# Side-chain edits in a minibinder for a sigma-70 region 2 protein

The target was an RNA polymerase sigma-70 region 2 domain-containing protein from Bacillota.

Target sequence, possibly a single domain of the protein: MEFVSKAKRGDIKAFEYLINLEKDKLYRLAFTYVKNEEDALEIFQETVTKALEKISGLKNEQYFSTWITKILINTSMDHLNVKKIKTLG

Starting binder sequence: PYSKADKVSIKVYVLEIWIEIYVERGMPAEDIIAIVDSEIDKDPTLSGYREYFARLVRRVAREAQ

Structure prediction before any mutation:
């Protein structure tokens, strides 16, 4: 996809466009893990920040949507594990 | 290839996205501002944006009426 190639080269507007296409799916998915708005926003923010840092290494550009979704799922799982550890602590 | 400024810009953009989503779903402006303020409090790079976001929330909420 042309926008993925541009984002890999540092075009912030292309990256914003890609995030806008994914926003509703990513929001809903984060919320299914944590069930509150503040934590879902935090997960979404961290996911987008990680994606920005890692997109230059995305080899198969056709997989952008799956790739960012995996980042969100992993971020959500890490968020839940941190809470679990603090509760047991 | 992204600078520190780009990283702040994307964080601002994400908050702008969430404001629009919350307004579309009917969340009261004061509740949206409280959530955004909580995120700003957690991230020093956003400390200068509090008034910007408060004005944006009120504008987007007014336009949705």

All structures and outcomes described here were predicted by computation, and none was checked by experiment.

## The N-terminal loop

When Y2N was introduced, the predicted complex was about as tight as that of the starting design, which remained the baseline. The binder's Tyr2 had hydrogen-bonded to the backbone of target Ala7 and Asp11 and rested against Gly10, Asp11, Ile12 and Leu52. Asn2 touched only Leu52, bonding to its backbone, and the binder's Pro1 lost its contacts. A new hydrogen bond from binder Ser9 to target Glu16 may have offset these losses.

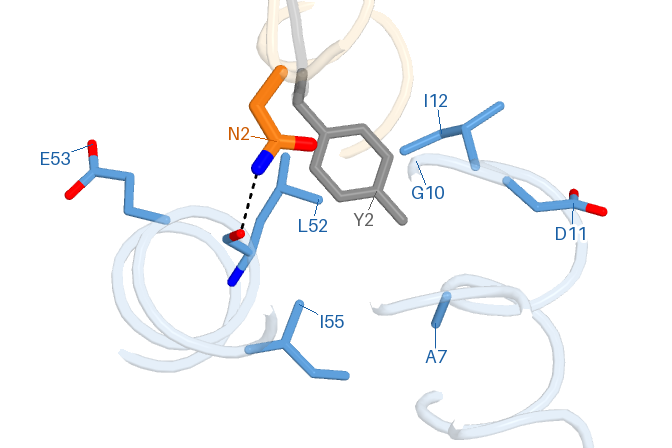
Y2N, with the old side chain in gray, the new one in orange, and target residues including Ala7, Asp11, Ile12 and Leu52 in blue. The close-ups each come from a single predicted structure, whose polar contacts are dashed; the text goes by what most predictions agree on, which may be fewer bonds.

For the Y2W design, predicted binding deteriorated, and the edit was dropped. Trp2 covered much the same surface as tyrosine, but its hydrogen bonding moved to the backbone of target Leu52, and binder Pro1 again came away. Asparagine had caused similar shifts without penalty, so the bulk of the indole ring may have been the difficulty.

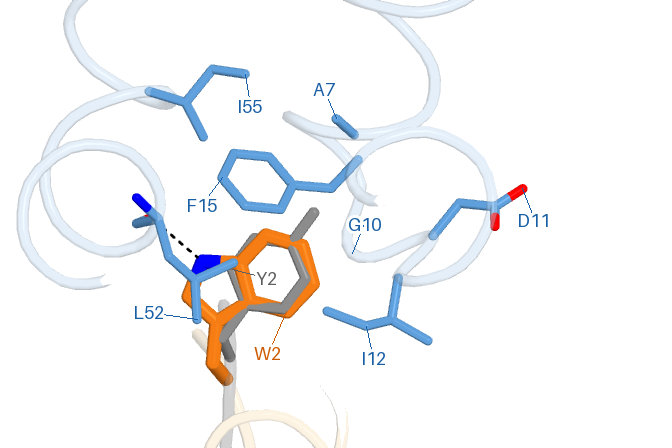
Y2W beside target Ala7, Gly10, Asp11, Ile12 and Leu52.

## Helix 1 opposite target Gln45

In a word, the prediction for K11H was worse, so lysine stayed. The binder's Lys11 had lain against target Gln45 and hydrogen-bonded to it through its own backbone. His11 preserved the contact but not the bond, and binder Tyr2 lost its bond to target Asp11. A short, mostly neutral ring seemed a poor substitute for a flexible, positive chain, even though salt bridges formed elsewhere.

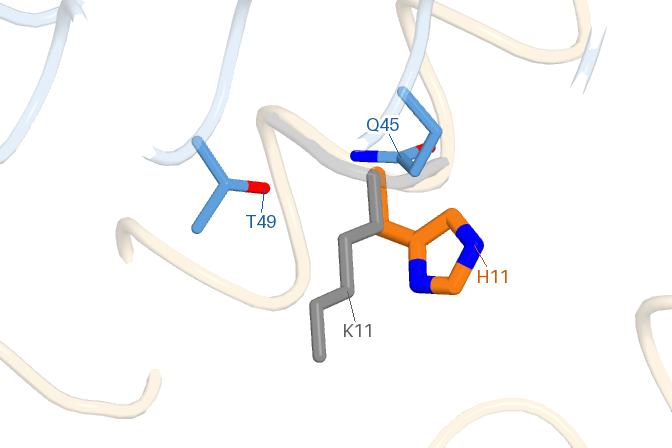
K11H beside target Gln45 and Thr49.

## Helix 2 and the acidic patch

Incorporating S38R boosted predicted affinity, and this design became the baseline. The binder's Ser38 had offered a hydrogen bond to target Glu38, whereas Arg38 lay along that glutamate and formed a salt bridge with it. Target Glu37, Glu38 and Glu42 make this stretch acidic, which probably suited a long, positively charged side chain.

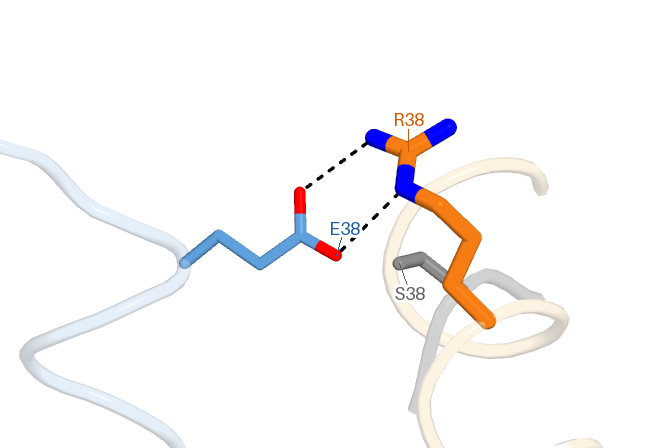
S38R beside target Glu38.

Introducing E39H brought an improvement in modelled binding, and the edit joined S38R in the baseline. The binder's Glu39 had touched target Leu41 while holding a negative charge close to target Glu38 and Glu42. His39 retained the Leu41 contact, settled against Gln45, and hydrogen-bonded to Glu42 and Gln45. Relief of charge repulsion was a likely cause, although this design alone could not separate it from the new bonds or from accompanying shifts around binder Trp18.

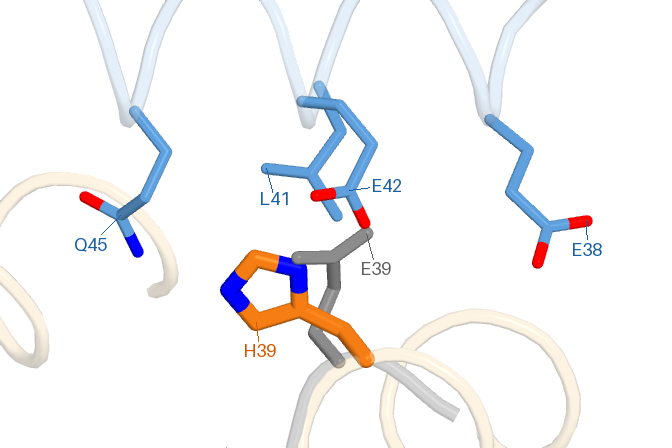
E39H among target Glu38, Leu41, Glu42 and Gln45.

In the K42F design, the computed association with the target was weaker than in the baseline, and Lys42 was retained. This binder lysine had formed a salt bridge with target Glu42, while phenylalanine found no lasting partner. An uncharged aromatic ring apparently had little to offer a surface of carboxylates.

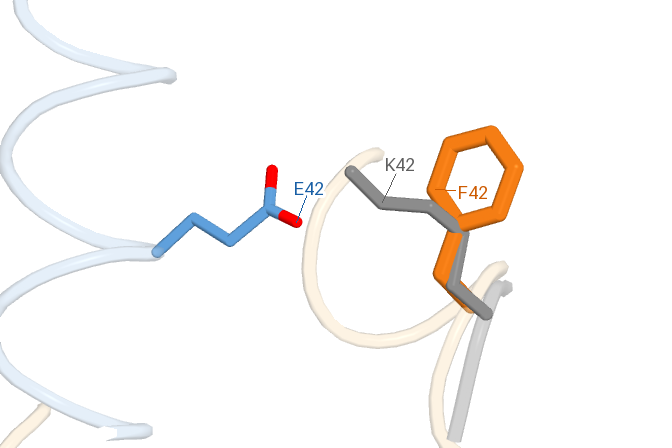
K42F beside target Glu42.

## Binder position 11 in helix 1

When K11A was introduced, the modelled complex was weaker, and the baseline stood. Ala11 still made the backbone hydrogen bond to target Gln45 but no longer lay against that residue, and binder Ile10 lost touch with target Leu52. The backbone bond alone therefore seemed insufficient, suggesting that the lysine side chain itself contributed.

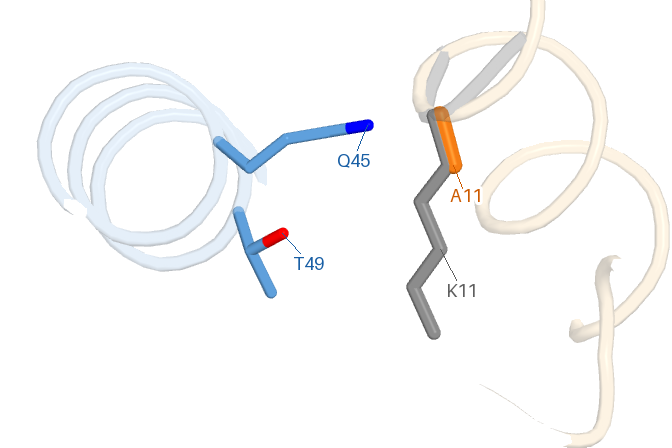
K11A beside target Gln45 and Thr49.

For the K11E design, predicted binding deteriorated sharply, and the edit was discarded. Glu11 kept both the backbone bond and the contact with target Gln45, and the shifts elsewhere resembled those with alanine, so contacts did not explain the size of the loss. Charge reversal plausibly did, since the facing target helix carries Glu42 and Glu53. Every replacement tried here had given up lysine's full positive charge, and the negative one carried a large penalty.

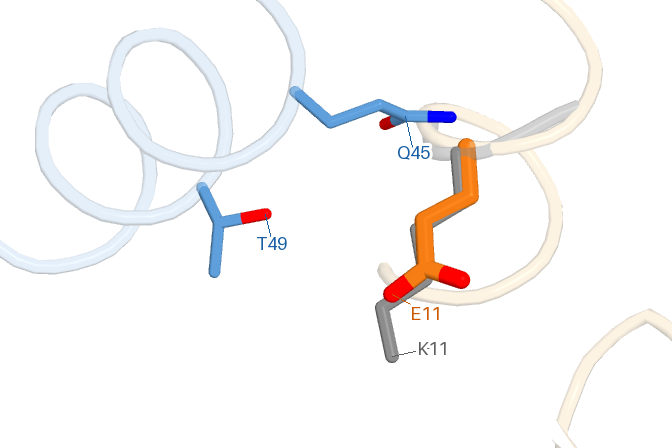
K11E beside target Gln45 and Thr49.

## The binder's N-terminus

The prediction for P1W could be summed up as far worse, so proline stayed. The binder's Pro1 had nestled against target Arg9 and Gly10, which Trp1 only grazed. The compact proline ring may have fitted this turn in the target better, though so modest a change in contacts did not fully account for so large a decline.

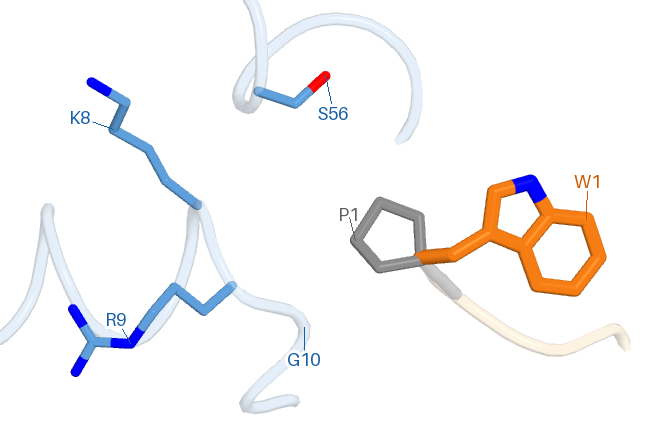
P1W near target Lys8, Arg9, Gly10 and Ser56.

## Helix 1 around target Tyr27

Incorporating W18A raised predicted affinity, and the edit was carried forward with S38R and E39H. The binder's Trp18 had contacted target Tyr27, Glu37 and Leu41, with hydrogen bonds to Tyr27 and the Glu37 backbone. Ala18 scarcely reached Leu41, and some contacts nearer the binder's N-terminus disappeared. However, target Glu37 gained a salt bridge with binder Arg25 and a contact with binder Ile35. Removing the large ring may have let the surrounding surfaces fit together better, as a residue with many contacts can still obstruct its neighbors.

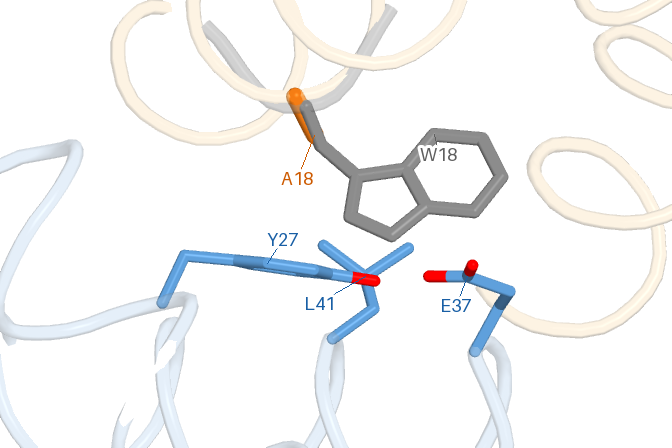
W18A among target Tyr27, Glu37 and Leu41.

Introducing Y22L produced no appreciable shift in computed binding, and the baseline kept Tyr22. That binder residue had hydrogen-bonded to target Tyr27 and leaned on Tyr27 and Glu37. Leu22 held only the Glu37 contact, while binder Ala18 closed on target Leu41. The tyrosine's interactions with Tyr27 thus appeared dispensable.

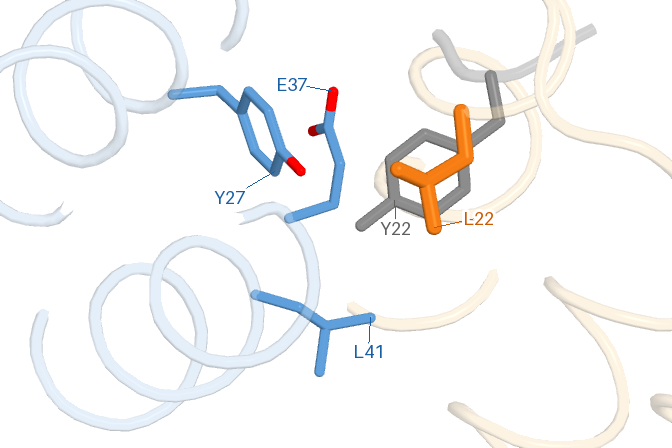
Y22L among target Tyr27, Glu37 and Leu41.

In the I17W design, the predicted hold on the target was weaker than in the baseline, and the edit was set aside. The binder's Ile17 had sat against target Lys23 and Phe44, and Trp17 extended that reach to Asp24 and Tyr27. Meanwhile, binder Ile10 lost target Ile12 and Leu52, and binder Ile21 lost Tyr27. The larger ring probably won its contacts at the expense of hydrophobic packing along the helix.

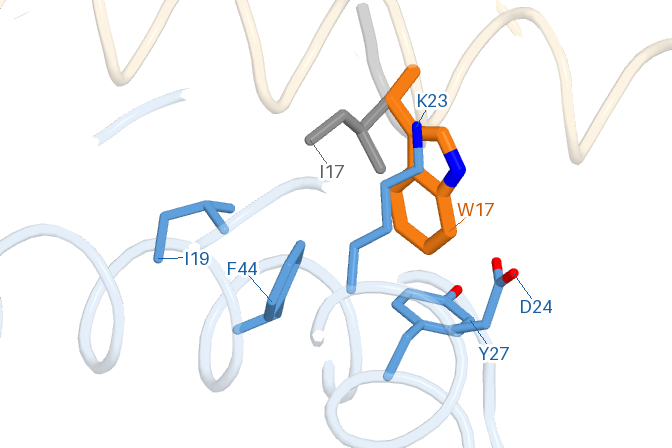
I17W among target Lys23, Asp24, Tyr27 and Phe44.

## Both helices around target Leu41

When H39Q was introduced, the modelled complex was essentially as tight as before, and His39 remained. The binder's Gln39 still lay against target Leu41 and Glu42 but lacked histidine's contact and hydrogen bond with Gln45. That this cost so little suggested that E39H had helped mainly by removing a negative charge.

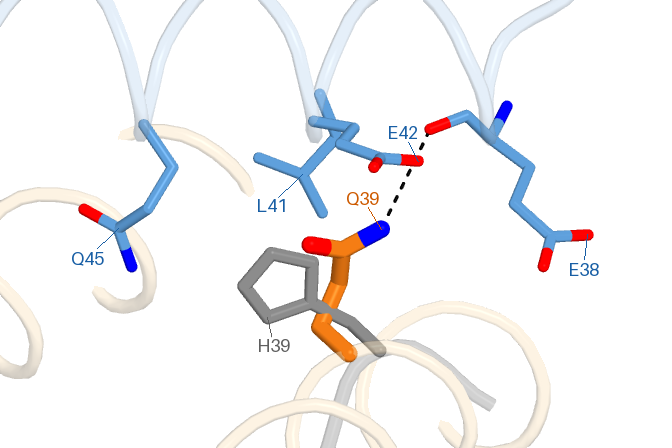
H39Q among target Glu38, Leu41, Glu42 and Gln45.

For the Y22Q design, binding was expected to persist about unchanged, and the edit was not adopted. Gln22 hydrogen-bonded to target Tyr27 and the Glu37 backbone, but gave up the packing that the tyrosine ring had supplied. Aromatic, aliphatic and polar residues had now fared alike, marking binder position 22 as tolerant.

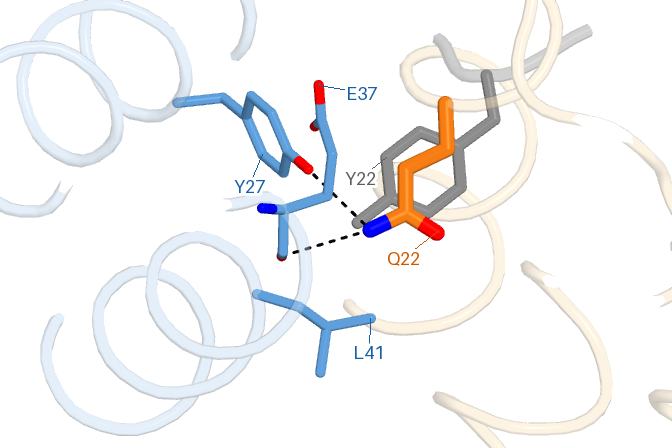
Y22Q among target Tyr27, Glu37 and Leu41.

## The target's hydrophobic face and its edges

In a word, the predicted effect of Y2F was neutral, and Tyr2 stayed. Without a hydroxyl, binder Phe2 could not bond to the backbone of target Ala7 and Asp11, but it still covered Gly10, Ile12 and Leu52. As with Y2N, those bonds seemed replaceable, perhaps because binder Ser9 again engaged target Glu16.

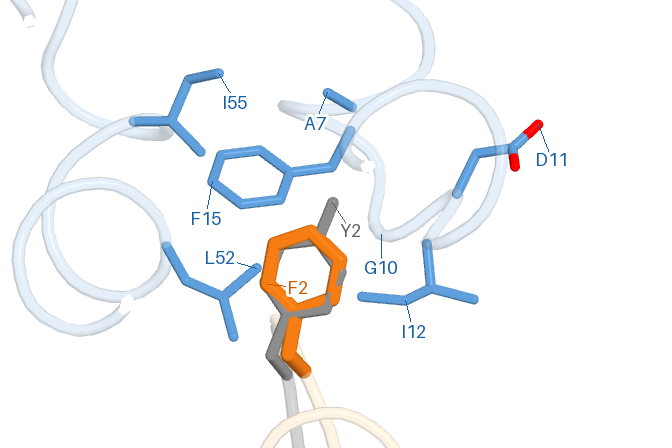
Y2F beside target Ala7, Gly10, Asp11, Ile12 and Leu52.

Incorporating V14H greatly reduced predicted affinity, and valine was retained. In the middle of helix 1, binder Val14 had fitted against target Phe44, Gln45 and Val48. His14 reached Phe44 and Gln45 but lost Val48, and binder Ile35 parted from target Glu37. A larger, polar ring was probably ill suited to this mostly nonpolar site, where it made no hydrogen bond to the target to repay the cost of shedding water.

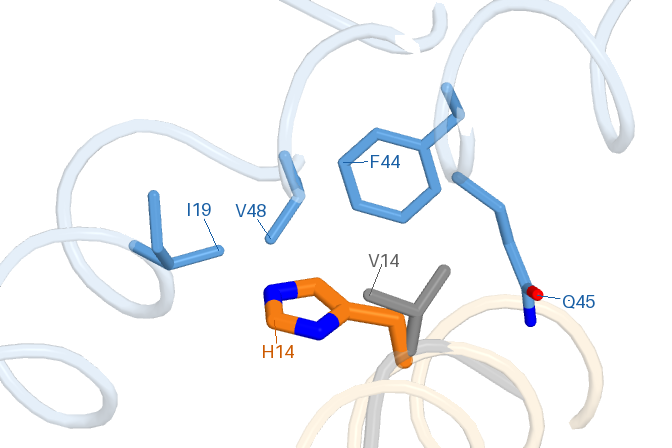
V14H among target Ile19, Phe44, Gln45 and Val48.

Introducing I17Q gave no real shift in predicted binding, leaving the baseline as it was. Gln17 preserved isoleucine's contacts with target Lys23 and Phe44 and added hydrogen bonds to Asn20 and Lys23. These gains may have been balanced by binder Ile10 leaving target Val48 and binder Lys11 losing its backbone bond to target Gln45. Set beside I17W, the result suggested that this position accepted polarity more readily than bulk.

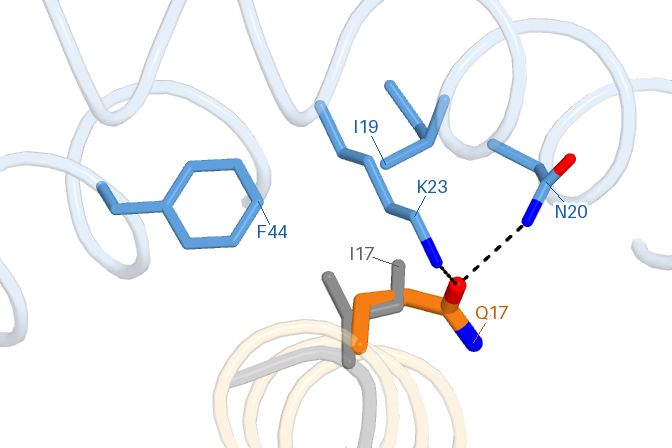
I17Q among target Ile19, Asn20, Lys23 and Phe44.

## The whole interface

The best design overall combined W18A, S38R and E39H. It was predicted to bind far better than the starting design, and its interface was modelled with confidence.

Its sequence was: PYSKADKVSIKVYVLEIAIEIYVERGMPAEDIIAIVDRHIDKDPTLSGYREYFARLVRRVAREAQ

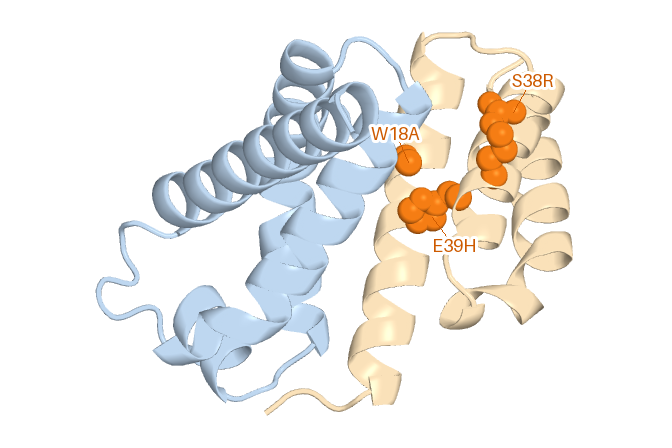
The final complex, with the target in pale blue, the binder in pale orange, and the side chains changed by W18A, S38R and E39H as orange spheres.

The predictions favored a nonpolar core on the binder's first helix, with Ile10, Val14, Leu15 and Ile17 meeting a surface formed by target Ile12, Phe15, Leu41, Phe44, Val48 and Leu52. Binder Lys11 lay beside target Gln45, while binder Lys7 and Arg25, neither of them varied, paired with target Glu53 and Glu37. Compact side chains were preferred at binder positions 1, 14 and 18. On helix 2, facing the target's glutamates, the predictions favored positive residues at positions 38 and 42 and a neutral polar one, histidine or glutamine, at 39.

There was latitude at binder position 2 (tyrosine, phenylalanine or asparagine), position 17 (isoleucine or glutamine) and position 22 (tyrosine, leucine or glutamine). The predictions argued against negative charge at binder positions 11 and 39, against giving up Lys11 or Lys42, against histidine at 14, and against tryptophan at 1, 2, 17 or 18.